# Fitting a small β-sheet to a Trichoplax thioredoxin domain

A glutamate stands out on one face of thioredoxin domain-containing protein 17 from Trichoplax. It ends a short strand beside a largely hydrophobic patch, offering a partner both a negative charge and an accessible backbone. This protein is our target, and the binder is a 74-residue miniprotein.

Target sequence: MARLAVVGLKELLQVIAENKSRYTTIFVKYYGDYDDHGLSWCPDCVKAEPIIDKIFSELKDNVLLVSCAVGDRPKWKDQENEFRKHEIIQLKSIPTLIEWGTVRYFT

Starting binder: QPVEVELIDDDDESELYRIGGLEVRTSKDGDDFIVFASPNVAIVLFRNEVYLFRRVDGRWRLLASIPAEDVFPQ

All structures and binding effects described here are inferred by computation, not observed in experiments.

The binder's sheet rests against a target helix bearing I51, I52 and I55, and against the strand that runs from T96 to the glutamate, E99. Each variant is built from, and compared with, the best design so far, called the incumbent. Substitutions are always in the binder.

## The hydrophobic centre

What does V41->F do? This valine, on binder strand 5, nestles against the target's F27, L97 and I98.

Result: The variant is predicted to bind far more weakly, and no reliable bound arrangement emerges. The space that holds a valine is probably too small for an aromatic ring.

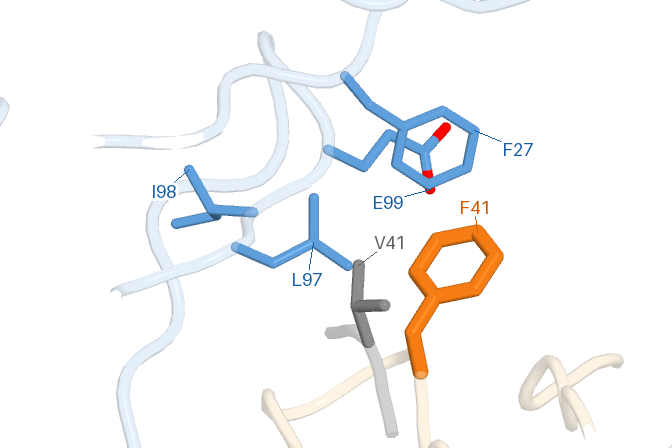
V41->F, with the old side chain in gray, the new one in orange, and target F27, L97, I98 and E99 in blue. The close-ups each come from a single predicted structure, whose polar contacts are dashed; the description keeps to bonds found in a majority of the models.

How does I43->L fare? Further along the same strand, the isoleucine touches the target's I52.

Result: The modelled interface deteriorates, and the binder's placement becomes uncertain. The two side chains match in size, so shape may matter here, as may the preference of β-branched isoleucine for strands.

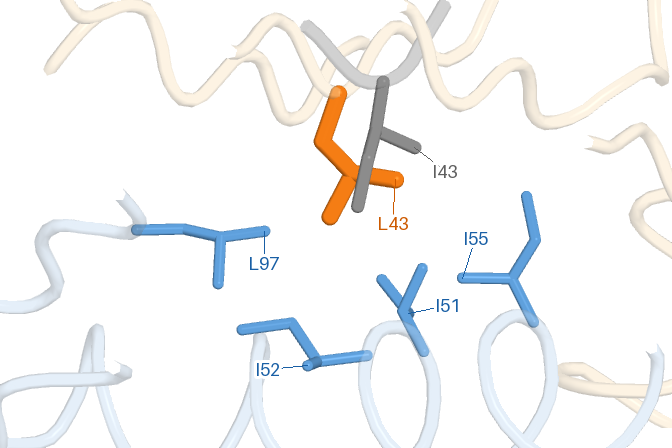
I43->L beside target I51, I52, I55 and L97.

What about L52->E? This strand 6 leucine lies against the target's I55, F56 and L59.

Result: Predicted binding is much weaker, with no dependable model of the complex. Burying a carboxylate among hydrophobic side chains would strip away its water without supplying a partner, a likely cause.

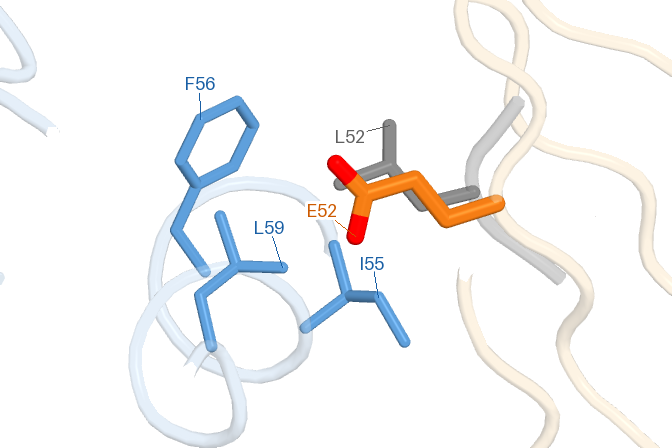
L52->E, laid onto the earlier design's pose, with target I55, F56 and L59.

## The target's strand and the neighbouring helix

What follows from S38->I? The serine, on binder strand 4, forms a hydrogen bond to the backbone of target L97.

Result: The modelled interface deteriorates sharply, and the binder cannot be placed with confidence. Isoleucine has no hydroxyl to make that bond, and its bulk may also hold the chains apart.

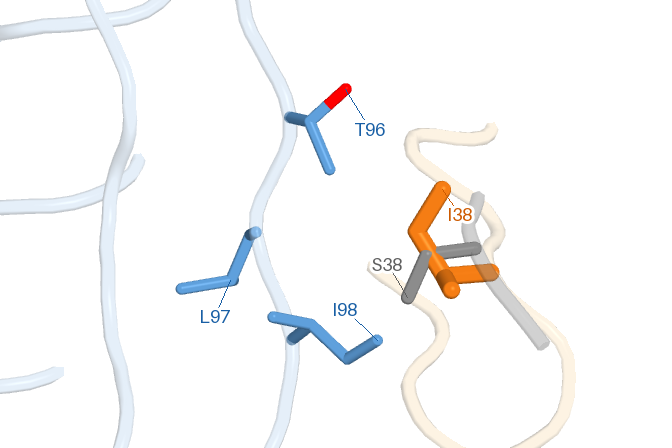
S38->I next to target T96, L97 and I98.

How does N40->Q affect the adjoining loop? The asparagine touches target I98 and E99 and hydrogen-bonds to the E99 backbone.

Result: This variant is predicted to bind more weakly. The glutamine leaves those partners for target T102, while binder V71 picks up target P50. An extra methylene apparently carries the amide past the backbone it used to meet.

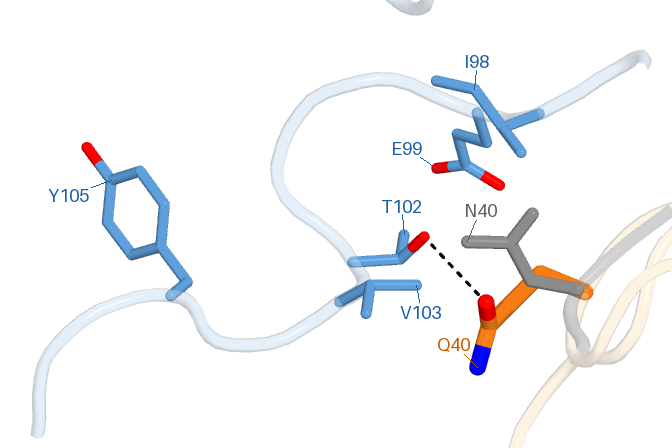
N40->Q among target I98, E99, T102, V103 and Y105.

What happens with L52->W, which puts tryptophan where leucine meets target I55, F56 and L59?

Result: Binding is predicted to be far weaker, and no convincing complex forms in the model. Taken with the glutamate variant, this suggests that the position needs a suitable size as well as hydrophobic character.

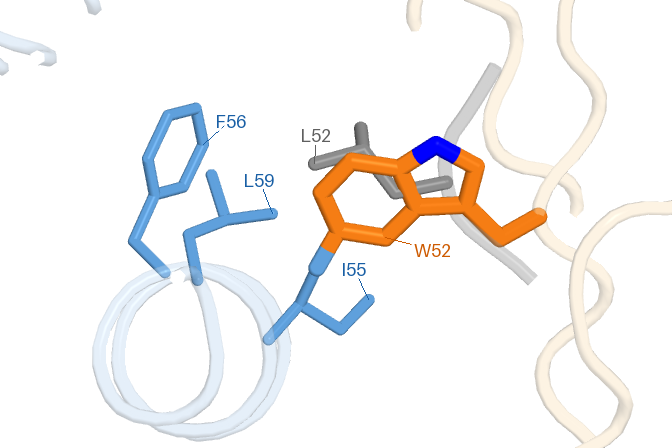
L52->W against target I55, F56 and L59.

What do F36->Y, I43->T and S65->N do together? Binder F36, on strand 4, touches target P95, T96 and L97. Binder I43 meets target I52, and S65, on binder strand 7, only grazes target I55.

Result: The modelled interface deteriorates badly, leaving no trustworthy geometry. New hydroxyls near hydrophobic surface could be responsible, but no single substitution can be blamed. The starting design is still the incumbent.

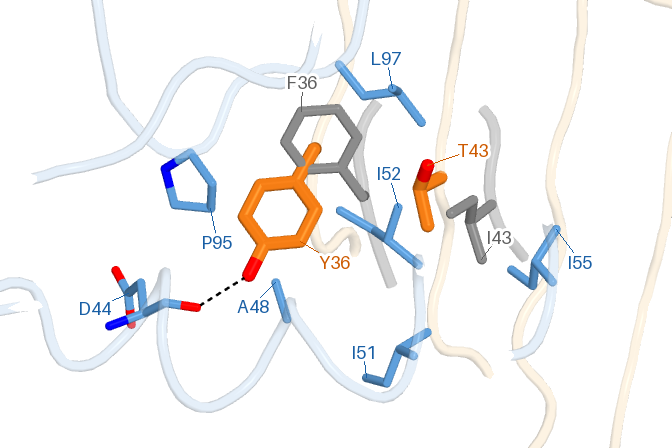
F36->Y and I43->T, with target residues including I52, I55, P95 and L97.

## The binder's C-terminal loop and sheet face

What is the effect of A68->Y? This loop alanine has no consistent contact with the target.

Result: The variant is predicted to bind more tightly and becomes the incumbent. The tyrosine makes no lasting contact either. Elsewhere, binder I43 gains target L97, and binder V71 and F72 reach target P50, while binder V35 and F36 lose target I51 and T96, respectively. The benefit may be indirect, through a shift in how the binder sits.

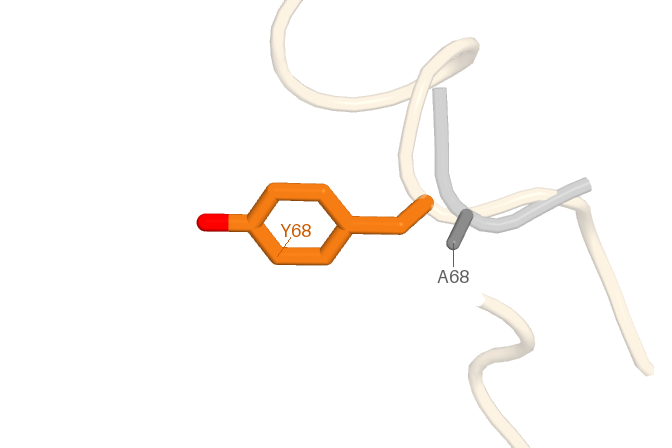
A68->Y, with no target residue near enough to draw.

How does V41->I turn out? In the incumbent, the valine contacts target F27, L97, I98 and E99.

Result: Predicted binding weakens. The isoleucine keeps only target F27 and L97. Binder S38 and N40 lose touch with target I98, and the hydrogen bond from binder N40 to the target's E99 backbone disappears. As with phenylalanine, bulk is the likely problem, with even one added carbon seeming to lift the nearby loop.

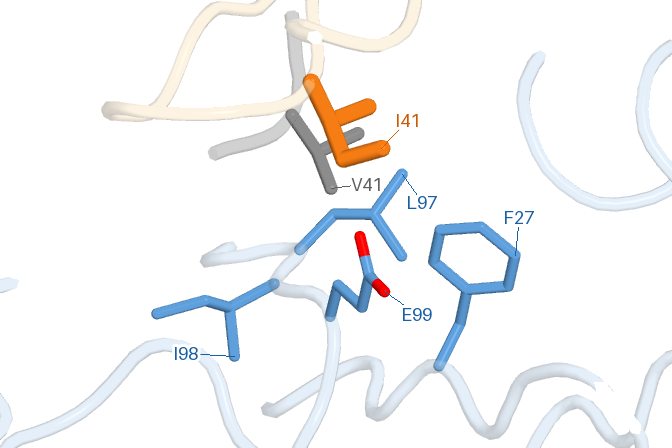
V41->I beside target F27, L97, I98 and E99.

What does A64->E bring? The alanine sits on binder strand 7, against target I55.

Result: The modelled interface deteriorates greatly, with no well-defined binding position. A long, charged side chain probably fits poorly against I55, and the target's nearby E58 may repel it.

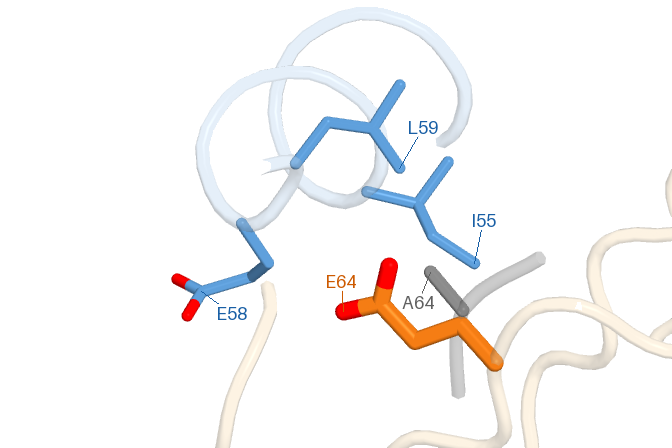
A64->E, overlaid on the earlier design's pose, with target I55, E58 and L59.

What comes of combining V50->D, I66->F and D70->E? Binder V50, on strand 6, touches target I55. Binder I66, on strand 7, lies along target K54, I55 and E58, and the binder's loop residue D70 brushes target K54.

Result: The combination is predicted to bind far more weakly, and its placement is unresolved. Aspartate against the hydrophobic side of the helix is a plausible culprit, although the substitutions are not tested separately.

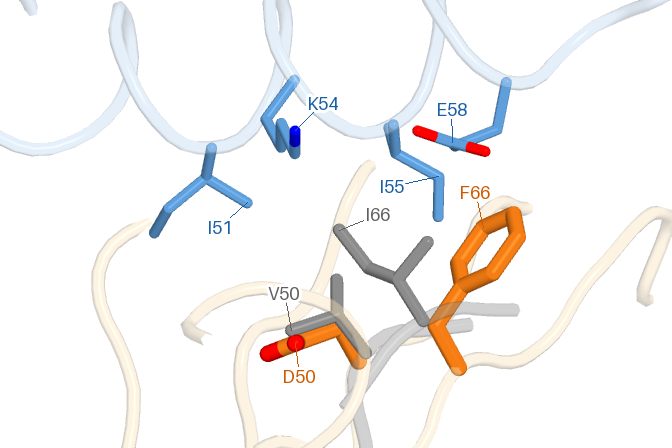
I66->F and V50->D, laid onto the earlier design's pose, with target I51, K54, I55 and E58.

## Binder strand 4 and its loop

What does F36->L change? In the incumbent, this phenylalanine no longer holds a steady contact with the target.

Result: The modelled interface improves, and the substitution is carried forward. Leucine reaches target I52, P95 and L97, suggesting that a smaller, more flexible side chain settles between the target's helix and strand better than a flat ring.

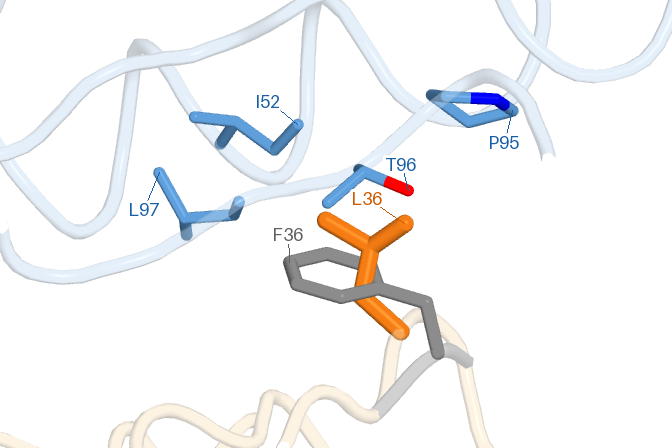
F36->L among target I52, P95, T96 and L97.

How do N40->T, F46->L and V50->I fare as a set? Binder N40 touches target I98 and E99 and bonds to the E99 backbone. Binder F46, on strand 5, has no regular target partner, and binder V50 meets target I51 and I55.

Result: Predicted binding tightens, and all three join the incumbent. Threonine keeps the contact and backbone bond with target E99, binder I50 touches target I51, and binder L46 stays out of contact. Binder P39 gains target I98, and binder F72 gains target I51. Meanwhile binder L36, V41 and I43 lose target P95, E99 and L97, respectively. Credit for this mixed exchange belongs to the set.

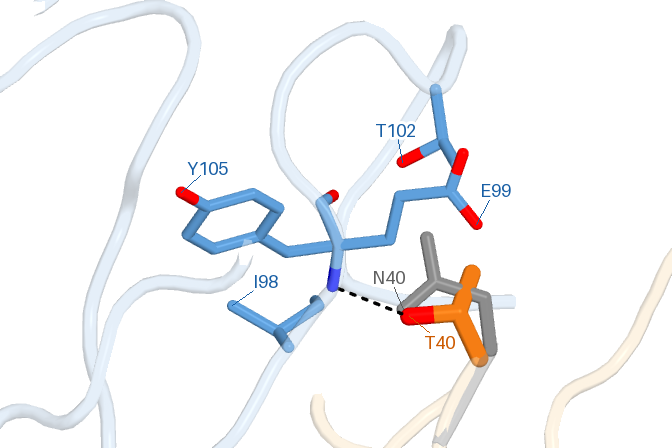
N40->T near target I98, E99, T102 and Y105.

What if L36->F, T40->N and I50->V restore the original residues? Binder L36 currently touches target I52 and L97, binder T40 bonds to target E99, and binder I50 rests on target I51.

Result: The variant is predicted to bind much more weakly. Phenylalanine meets target A48 in place of I52 and L97. Asparagine keeps the backbone bond and adds a hydrogen bond to target T102, and valine touches target I51 and I55. Binder V41 and I43 regain their lost contacts, while binder P39 and F72 give up their new ones. Losing the leucine plausibly contributes, since F36->L helped on its own.

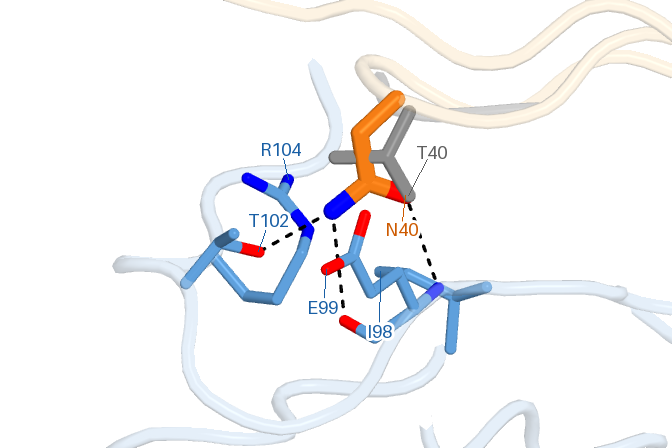
T40->N near target I98, E99, T102 and R104.

## The rim and the helix face

What happens with F33->D? This phenylalanine, on binder strand 4, makes no persistent target contact.

Result: The design is predicted to bind more tightly and takes over as incumbent. The aspartate forms a salt bridge with target K47, the likely source of the gain. Unlike the acids tried at binder positions 50, 52 and 64, it has a clear positive partner.

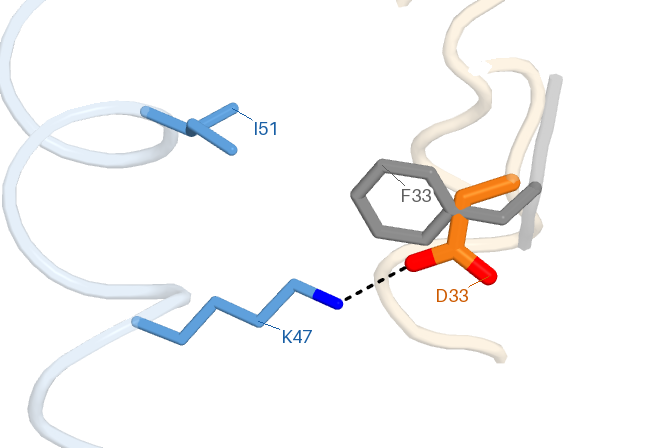
F33->D with target K47 and I51.

What do P2->F, R47->G and R61->Q do? The first two positions lie in binder loops and the third on strand 7, and none steadily touches the target.

Result: The modelled interface deteriorates. The new residues also stay out of contact. Binder I43 gains target L97, but binder P39 loses target I98 and binder L63 loses target L59. The contacts do not reveal how the substitutions cause this.

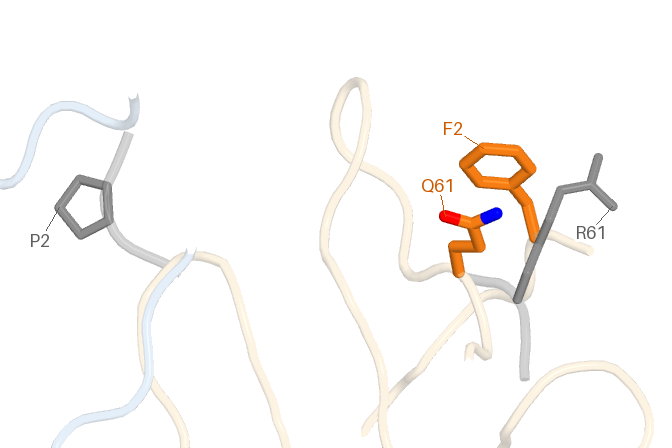
P2->F and R61->Q, with the old binder laid onto the new pose and no target residue close enough to draw.

How does the trio S14->T, D33->E and R54->T compare? Binder S14, on strand 2, has no stable target contact, and binder D33 pairs with target K47. Binder R54, on strand 6, leans on target F27 and forms a salt bridge with target E99.

Result: Predicted binding is essentially unchanged, so the incumbent stays. Binder E33 preserves the bridge to target K47, and binder T14 remains uninvolved. Binder T54 keeps target F27 but loses the bridge to E99. That bridge may be dispensable, unless the other substitutions offset its loss.

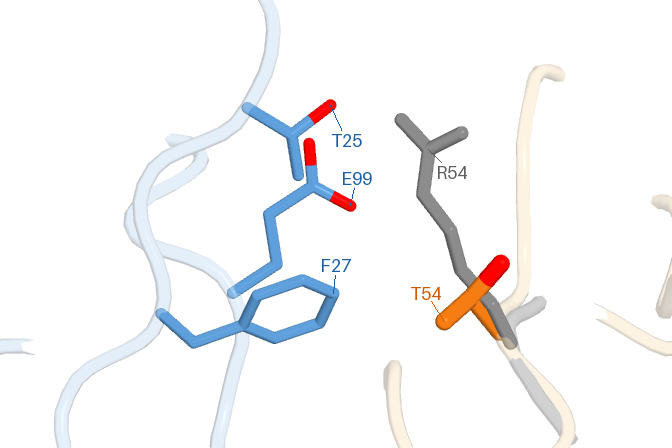
R54->T beside target T25, F27 and E99.

What does L52->Y do where the leucine contacts target I55, F56 and L59?

Result: Far weaker binding is predicted, with no credible bound arrangement. Tyrosine adds both bulk and a polar group. Along with tryptophan and glutamate, it points to a spot suited to a medium-sized aliphatic side chain.

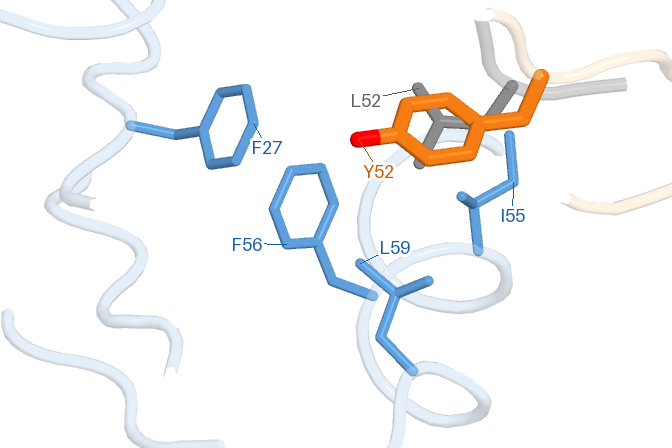
L52->Y with target F27, I55, F56 and L59.

## The whole interface

The best design carries F33->D, F36->L, N40->T, F46->L, V50->I and A68->Y. It is predicted to bind far more tightly than the starting binder, and its interface is modelled with confidence.

Final binder: QPVEVELIDDDDESELYRIGGLEVRTSKDGDDDIVLASPTVAIVLLRNEIYLFRRVDGRWRLLASIPYEDVFPQ

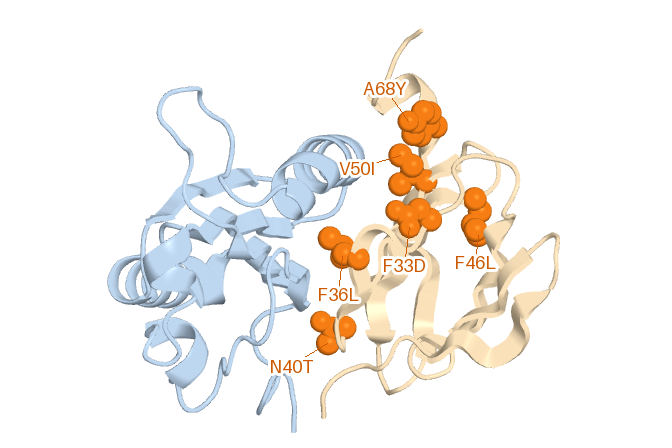
The final complex, with the target in pale blue, the binder in pale orange, and side chains that differ from the start as orange spheres.

The predictions favor a sheet of compact aliphatic side chains over the target's hydrophobic patch. Binder V41 covers target F27, L97 and I98, and binder L52 covers target I55, F56 and L59. Binder L36 and I43 meet target I52, while binder I50, A64 and I66 line the helix around target I55.

Beside this core, they favor short polar side chains, binder S38 and T40, that hydrogen-bond to the target backbone at L97 and E99. At the rim, they favor an acid at binder position 33 facing target K47. Tyrosine at binder position 68 also helps, apparently indirectly.

The changes to avoid, by these predictions, are enlarging binder V41, giving up the isoleucine at 43, putting a ring at 52, swapping the serine at 38 for a bulky hydrophobe, lengthening the side chain at 40, and pressing an acid against the hydrophobic surface around target I55.